# Antibody Fv variants against a Mesorhizobium CBS domain-containing protein

The target is a CBS domain-containing protein from Mesorhizobium.

Target sequence: MKSQAVLKPLTTARELVEAAIHFIPVGSIVSVRDIVAAVRKADPDLQVTDCELVETIMDRATLHGQFVCFDLRQV

Starting Fv: VH: EVQLVQSGAEVKKPGESLKISCKGSGYRFSYYYTGWVRQMPGKGLEWMGIINAALGIIRYSPSFQGQVTISADKSITTAYLQWSSLKASDTAMYYCARFITDNRAGWFDLWGQGTLVTVSS VL: DIVMTQTPLSSPVTLGQPASISCRSSQSLLKPSGYNSLSWLQQRPGQPPRLLIYEASNRFSGVPDRFSGSGAGTDFTLKISRVEAEDVGVYYCMQDYDGTITFGGGTKVEIK

Co-folded model of the target and the binder:
């Protein structure tokens, strides 16, 4: 069972990802690289891994009817 | 307490510049957009644009792109709306509002008190 | 651009009687998530707007249960089951479906 401390960073990541992708049109491509950069800028101390953040981006973009470009190789 | 407090009413002449402010308190400013909404006298609501400075995202309504500048300073939890050269047609009430985004939709859940801008010769 | 059309423009109503406000969008507001990107706002005379309904049918915290929202896709309705004096004002629908935010033109509710 995850602790509240672990759930809090994942909840924060979801909120920031939602904000970052909200105004990207339905059917558009979401850049993983750009969203990761935006989220890390907004909360530099966010305690989630890049893998967890990418998973969050995939989940949220699907809910918004968006496609994901996996361009994080340069990170 | 969770609130948005706007700067006071302004009386200006055409051609003057103006920057009005909207300070958010009682919440994590960096997690939310702040939007600007115009209401001309006796008219309805018009979305002008929205900003989250922490994410580095600004969006303008097509009607207001190039007409105003939206900015924010997250260190003092304040959003701004700015004109370089006011026109008489800018006479209106200007509201700021916090925009909640969820995995489903977004909505304005918290509103400032409004800033009346009067532009006249 | 998604155009939001409200009817009626004005709704005079007797105290204690119901009011119904319609909002129609030029395209569906149904997100892939299954939720409609539509909100209802109330603006009392001389006051800023306040949120009543989000996601077409969810009452915001502190909003009386006489307010209800319904509809899906392109057609949405705000109902006030028993109008009170404090309900006088202008009501706006708002969409945030696809990269822009637009408001309906507003419906004025007044006591006759």
């Amino acid at each position: 069972m995850k602790s509240q401390a672990v759930l809090k960073p994942l909840t924060t990541a979801r909120e920031l990802v939602e904000a970052a992708i909200h105004f990207i049109p339905v059917g558009s491509i979401v850049s993983v690289r750009d969203i990761v950069a935006a989220v890390r800028k907004a909360d530099p101390d966010l305690q989630v891994t890049d893998c967890e953040l990418v998973e969050t981006i995939m989940d949220r973009a699907t809910l918004h009817g968006q496609f994901v470009c996996f361009d994080l190789r340069q990170v | 307490e969770v609130q948005l407090v706007q700067s006071g009413a302004e009386v200006k002449k055409p051609g003057e510049s103006l920057k009005i402010s909207c300070k958010g308190s009682g919440y994590r400013f960096s997690y939310y957009y702040t939007g600007w909404v115009r209401q001309m006298p006796g008219k309805g609501l018009e979305w002008m644009g929205i900003i989250n400075a922490a994410l580095g995202i600004i969006r303008y309504s097509p009607s207001f792109q190039g007409q105003v500048t939206i900015s924010a300073d997250k260190s003092i939890t304040t959003a701004y709306l700015q004109w370089s050269s006011l026109k008489a047609s800018d006479t209106a009430m200007y509201y700021c509002a916090r925009f909640i985004t969820d995995n489903r939709a977004g909505w304005f859940d918290l509103w400032g008190q409004g800033t009346l801008v009067t532009v006249s010769s | 651009d998604i155009v939001m059309t409200q009817t009626p423009l004005s709704s005079p109503v007797t105290l204690g009687q119901p009011a119904s406000i319609s909002c129609r969008s030029s395209q569906s507001l149904l997100k892939p998530s299954g939720y409609n990107s539509l909100s209802w706002l109330q603006q009392r005379p001389g006051q800023p707007p306040r949120l009543l309904i989000y996601e077409a049918s969810n009452r915001f915290s502190g909003v009386p249960d006489r307010f209800s929202g319904s509809g899906a896709g392109t057609d949405f309705t705000l109902k006030i089951s028993r109008v009170e004096a404090e309900d006088v004002g202008v009501y706006y629908c708002m969409q945030d479906y696809d990269g822009t935010i637009t408001f309906g033109g507003g419906t004025k509710v007044e006591i006759k």

Every structure and effect described here comes from computational prediction, not from measurement.

## CDR-H1 and the light-chain loops

Step 1 applies heavy-chain Y31N/T101S (numbered sequentially along each chain). Next to the parent, meaning the best design so far, this variant is predicted to bind equally well. In CDR-H1, Y31 lies against target T12 and L16 and hydrogen-bonds to D43; the smaller asparagine keeps L16 and bonds to E15 instead. In CDR-H3, S101 gives up target A19 but hydrogen-bonds to E18 and H22, while heavy-chain R59 loses its bond to the target F23 backbone. Gains and losses may cancel, and neither edit is kept.

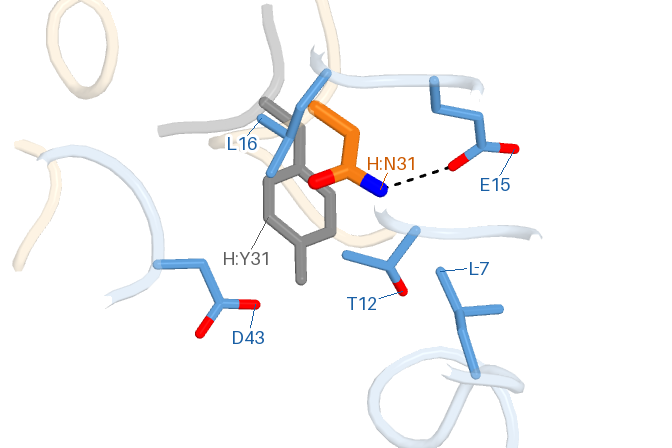
Heavy-chain Y31N near target T12, E15, L16 and D43, with the old side chain gray, the new one orange and target residues blue. In every panel, a dashed line is a polar contact in that particular model; a bond that most other predictions lack is treated as absent in the text.

Step 2 is light-chain P32L, and with it applied, predicted binding is maintained. This CDR-L1 proline rests against target H64 and G65, which leucine only grazes. A close fit here seems dispensable, and the parent stays.

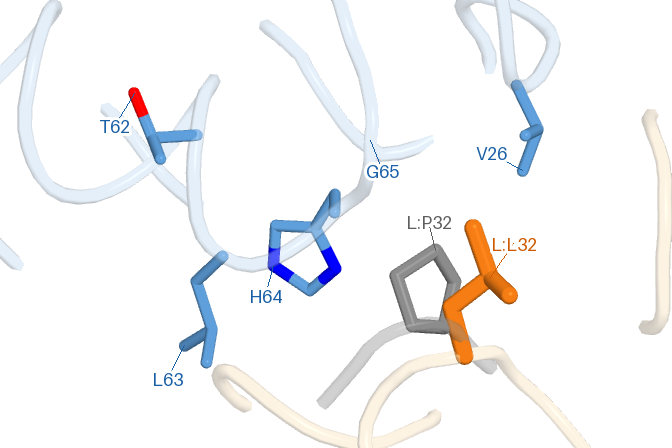
Light-chain P32L beside target V26, L63, H64 and G65.

Step 3 combines heavy-chain A105G with light-chain D98M, and the modelled complex seems more tightly bound. In CDR-L3, D98 meets target P25, whereas methionine also reaches V26, putting a nonpolar side chain against two nonpolar residues. Position 105 in CDR-H3 only brushes target H22 before and after, though glycine allows more backbone freedom. Neither edit can be credited alone, and both are carried forward.

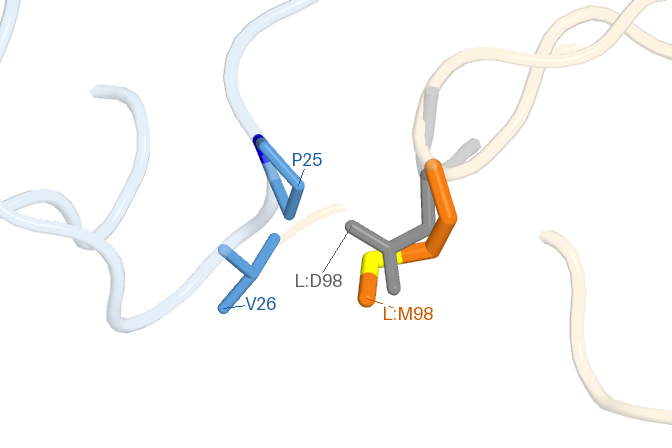
Light-chain D98M with target P25 and V26.

In step 4, the heavy-chain Y33F/A54V variant is predicted to bind as well as the parent. Removing the Y33 hydroxyl costs a hydrogen bond to the target A19 backbone, but the ring still covers A19 and F23. In CDR-H2, V54 touches target K41 as well as A42. Heavy-chain R28 gains a salt bridge to target D43, and heavy-chain S30 a bond to the target A42 backbone, which may compensate. The edits are not kept.

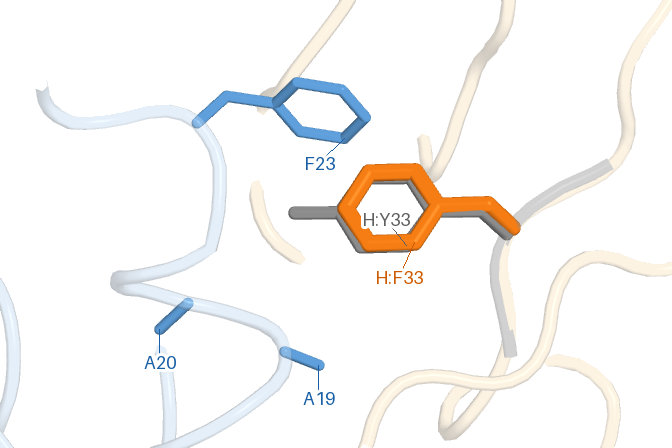
Heavy-chain Y33F with target A19, A20 and F23.

## Around target H22 and F23

Step 5 makes heavy-chain T101H, and binding is expected to be maintained. In this parent, threonine contacts only target H22, while the larger histidine spans E18, A19 and H22. Heavy-chain N103 gains a hydrogen bond to target R60 and contact with H64, but light-chain S33 leaves target L63. The broader contact brings no evident advantage, so T101 stays.

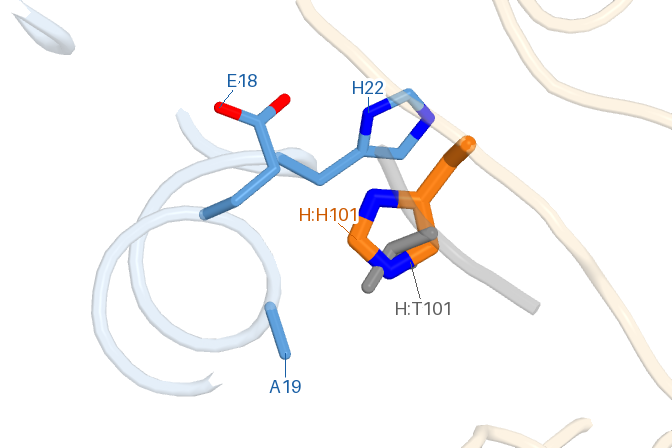
Heavy-chain T101H with target E18, A19 and H22.

With heavy-chain F99G in step 6, the modelled complex seems far more loosely bound. The CDR-H3 phenylalanine sits against target H22 and F23, whereas glycine makes no lasting contact. Heavy-chain W107 comes to touch target H22 but apparently cannot replace the missing ring. The edit probably leaves a gap beside these aromatic target residues, and it is dropped.

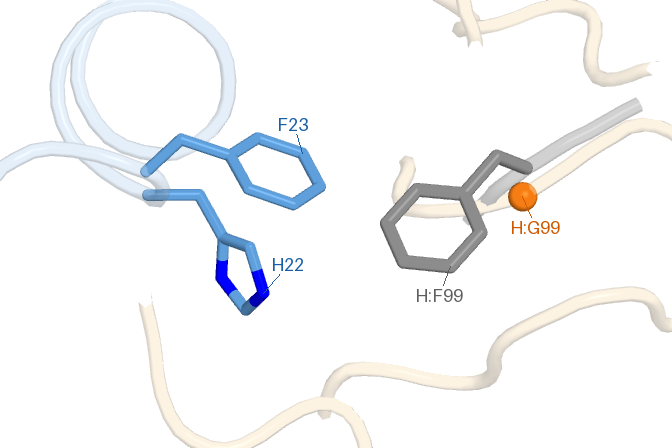
Heavy-chain F99G with target H22 and F23.

In step 7, the light-chain D96L variant matches the parent in predicted binding. The CDR-L3 aspartate hydrogen-bonds to target H22; leucine instead makes nonpolar contact with H22 and F23. Heavy-chain L55 picks up target V39, while heavy-chain F99 loses target H22. This looks like an even trade, and D96 is retained.

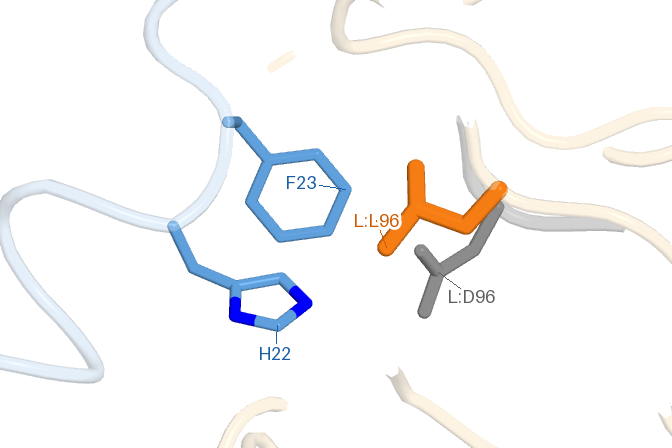
Light-chain D96L with target H22 and F23.

## CDR-H2 and its neighbouring loops

Step 8 pairs heavy-chain A54Q with light-chain D96L, and predicted binding is reduced. Q54 keeps alanine's contact with target A42 and adds a bond to its backbone, while L96 exchanges target H22 for F23. New contacts join heavy-chain L55 to target L16, light-chain K31 to target H64 and light-chain Y97 to target V26, but heavy-chain Y31 no longer leans on target D43. Since D96L alone is neutral in this parent, the cost probably comes from the bulkier glutamine or from the combination. Both edits are dropped.

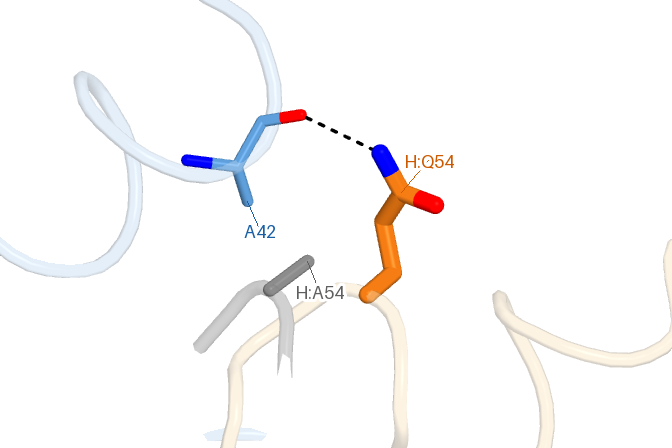
Heavy-chain A54Q beside target A42.

With heavy-chain Y31E in step 9, the modelled complex seems just as tightly bound. Glutamate loses tyrosine's contacts with target T12, L16 and D43 and brings a negative charge close to E15. A new backbone hydrogen bond between heavy-chain A54 and target A42 may offset this, although the contacts do not fully explain the tolerance. Y31 stays.

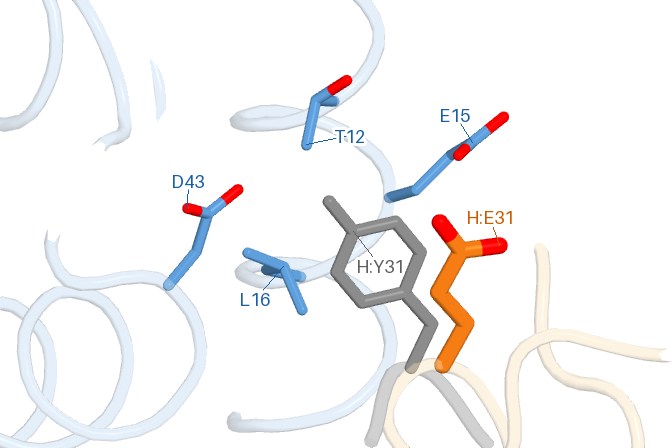
Heavy-chain Y31E with target T12, E15, L16 and D43.

In step 10, the heavy-chain N52H variant is predicted to bind better than the parent. The CDR-H2 asparagine has no consistent contact, whereas histidine just reaches target L16 and A19. Its ring may fill a little space over this nonpolar helix face, though such light contact is only a partial explanation. N52H is carried forward.

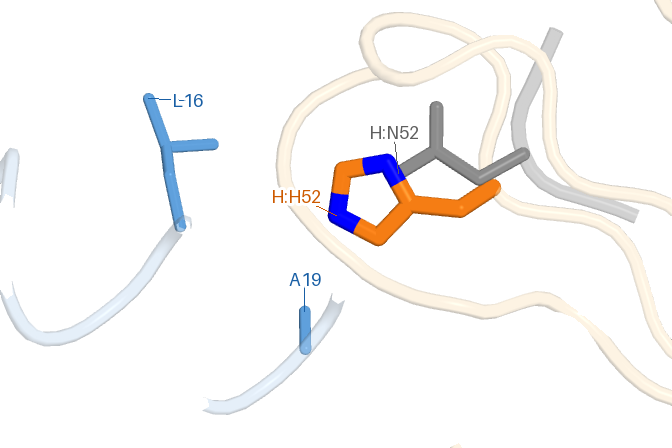
Heavy-chain N52H with target L16 and A19.

Step 11 applies heavy-chain R28H/G105H, and binding is expected to be reduced. Position 28 in CDR-H1 loses its faint contact with target T12, and H105 only skims target H22, as glycine does. Heavy-chain N103 gains a hydrogen bond to target R60, while heavy-chain R104 bonds through its backbone to target E18 and touches I21. These additions do not explain the decline, and neither edit can be singled out. The parent stays.

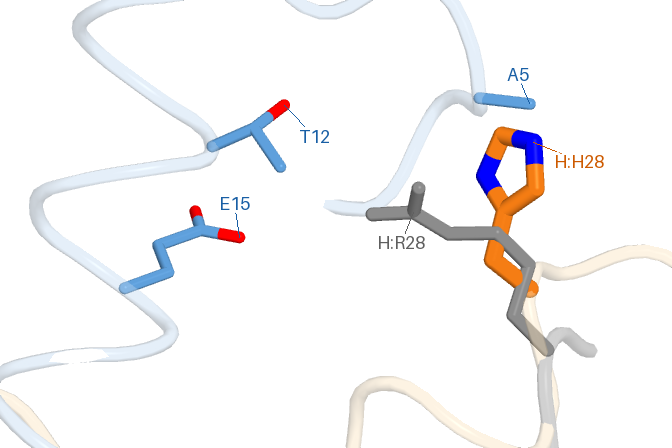
Heavy-chain R28H with target A5, T12 and E15.

With heavy-chain I57F/G106S in step 12, the computed complex seems as tightly bound as before. In CDR-H2, I57 rests on target A20, and the larger phenylalanine extends to A38. Position 106 in CDR-H3 stays at the fringe of target H22. There appears to be room for both side chains but little reward, and neither is kept.

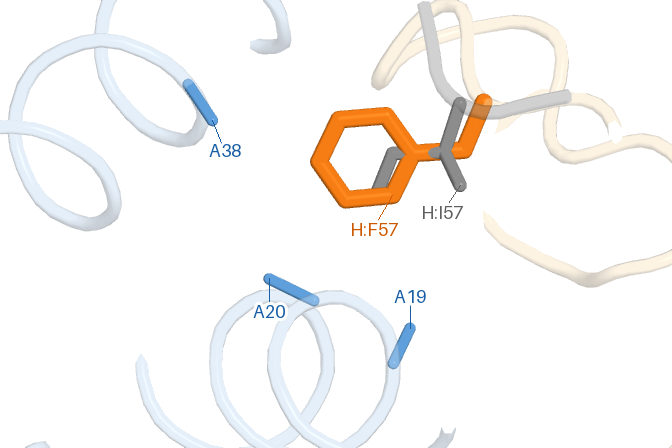
Heavy-chain I57F with target A19, A20 and A38.

## CDR-L3 beside target P25 and V26

Step 13 combines heavy-chain G56S with light-chain M98D, giving a variant predicted to bind as well as the parent. S56 in CDR-H2 lightly touches target K41, where glycine makes no regular contact. Restoring aspartate at light-chain 98 shifts its contact from target V26 to P25. Both changes look peripheral, and the parent is unchanged.

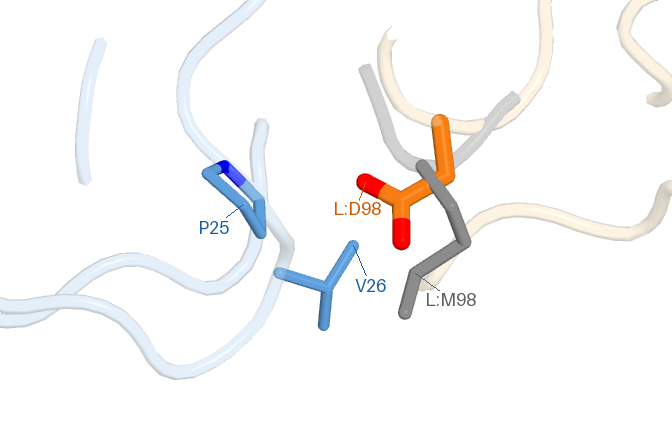
Light-chain M98D with target P25 and V26.

Step 14 applies light-chain M98D alone, and predicted binding is maintained. Contact again moves from target V26 to P25. Methionine thus offers no clear advantage in this parent. That hints that heavy-chain A105G matters in step 3, although the arrival of heavy-chain H52 in between prevents a clean comparison. M98 stays.

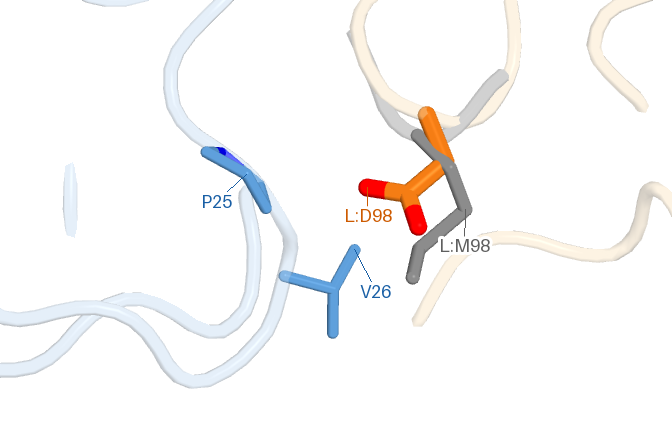
The single edit light-chain M98D beside target P25 and V26.

## Along the target helices

With heavy-chain Y31R/Y33L in step 15, the modelled complex seems more loosely bound. R31 forms a salt bridge with target E15 in place of contacts with L16 and D43. L33 still touches target A19 but loses both the backbone hydrogen bond and F23, and light-chain P32 loses target V26. Other replacements at heavy-chain 31 are tolerated, as is phenylalanine at 33, so the missing ring at 33 is the likelier cause, though it is not tested alone. Both edits are dropped.

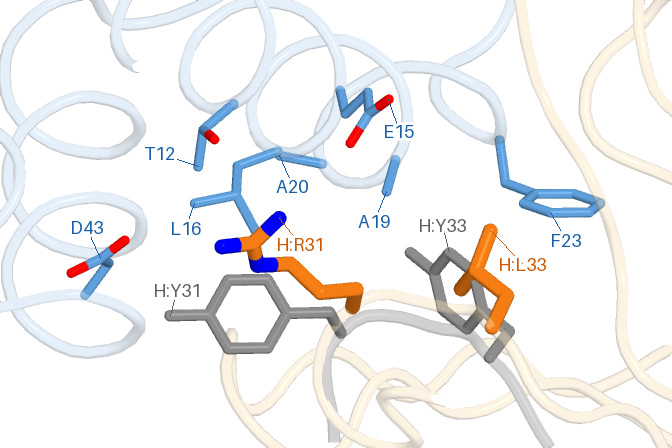
Heavy-chain Y31R/Y33L with target E15, L16, A19, F23 and D43.

In step 16, the heavy-chain A54V variant is predicted to bind worse than the parent. Both residues lie against target A42, so the contacts do not show why. Branched valine may fit this spot less comfortably. Any such cost depends on context, because the edit is tolerated in step 4, alongside heavy-chain Y33F and before N52H. A54 is retained.

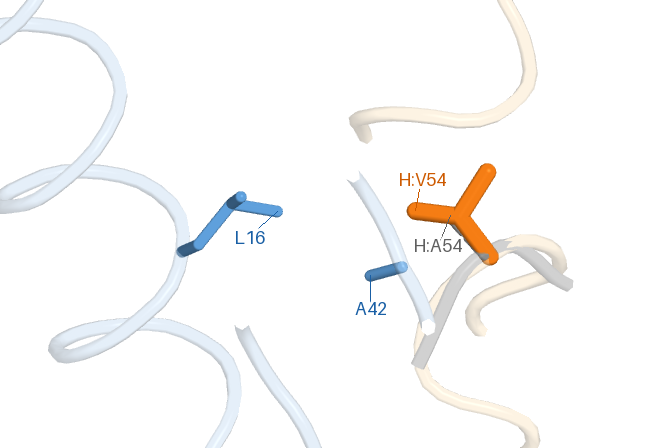
Heavy-chain A54V with target L16 and A42.

Step 17 pairs heavy-chain I50V with light-chain P32T, and binding is expected to be maintained. The shorter valine in CDR-H2 still meets target F23. T32 keeps target G65 but gives up V26 and H64, again suggesting that this part of CDR-L1 is forgiving. Neither edit is kept.

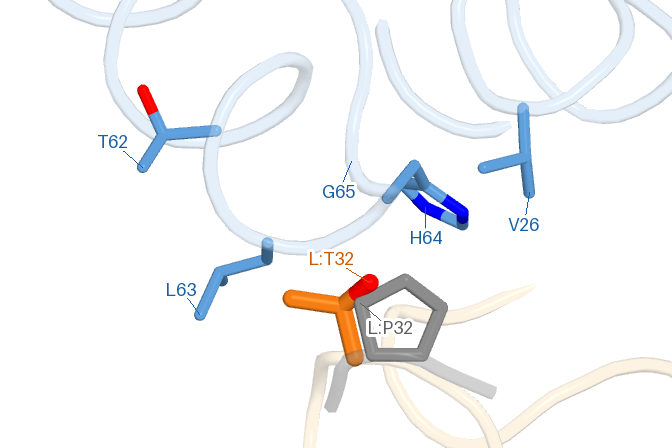
Light-chain P32T with target V26, L63, H64 and G65.

With heavy-chain R104G/G105T in step 18, the modelled complex seems more tightly bound. R104 in CDR-H3 has no stable contact, whereas G104 hydrogen-bonds through its backbone to target H64; position 105 still only grazes target H22. Heavy-chain D102 gains a salt bridge with target R14 while nearing the like-charged E18, heavy-chain R28 bonds to target T12, and light-chain M98 leaves target V26. Glycine may let the loop settle differently, but the effects of the edits cannot be separated. Both are carried forward.

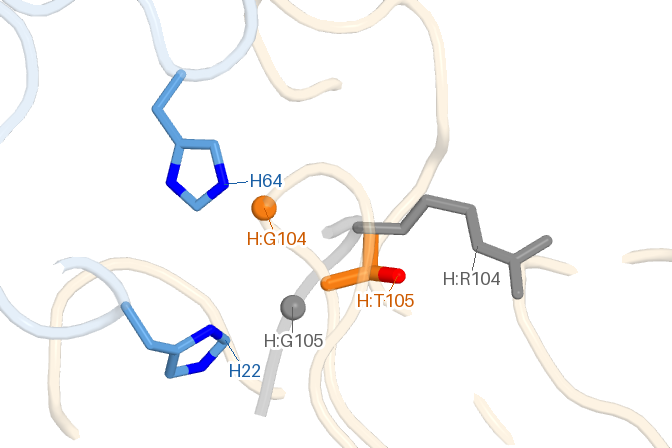
Heavy-chain R104G/G105T with target H22 and H64.

## The interface as a whole

The highest-ranked variant differs from the start by heavy-chain N52H/R104G/A105T and light-chain D98M. It is predicted to bind far better than the starting Fv, and its interface is modelled with confidence.

Its sequence: VH: EVQLVQSGAEVKKPGESLKISCKGSGYRFSYYYTGWVRQMPGKGLEWMGIIHAALGIIRYSPSFQGQVTISADKSITTAYLQWSSLKASDTAMYYCARFITDNGTGWFDLWGQGTLVTVSS VL: DIVMTQTPLSSPVTLGQPASISCRSSQSLLKPSGYNSLSWLQQRPGQPPRLLIYEASNRFSGVPDRFSGSGAGTDFTLKISRVEAEDVGVYYCMQDYMGTITFGGGTKVEIK

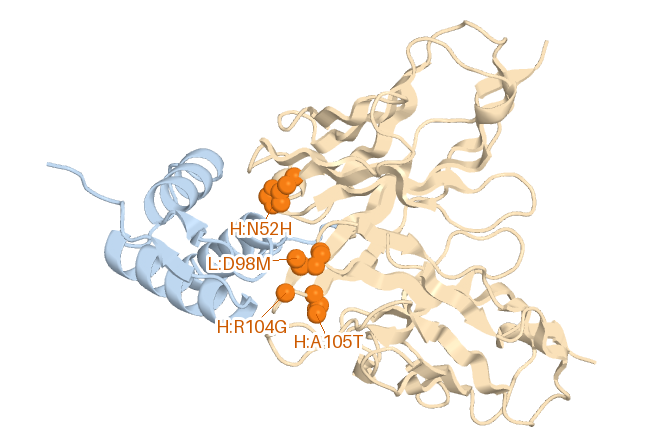
The whole complex, with the target pale blue, the binder pale orange and side chains that differ from the start as orange spheres.

The predictions favor a binder that covers target A19, H22 and F23 with aromatic side chains. Heavy-chain F99 has the clearest support, and heavy-chain 33 appears to need its ring more than its hydroxyl. Nonpolar heavy-chain I50 and L55 extend this surface over target F23, A20, A38 and A42. Nearby, histidine is favored over asparagine at heavy-chain 52, and a small alanine is the safest choice at 54.

In CDR-H3, the predictions favor G104 and T105 as a pair, in a loop whose D102, N103 and G104 make polar contacts with target R14, E18, R60 and H64. Heavy-chain 31, 57 and 101 and light-chain 32, 96 and 98 accept quite different side chains with little predicted change.

The changes to avoid are stripping the side chain from heavy-chain F99, enlarging heavy-chain A54, and the heavy-chain pairs Y31R/Y33L and R28H/G105H. Extra contacts alone are a poor guide, since several variants gain hydrogen bonds without any gain in predicted binding.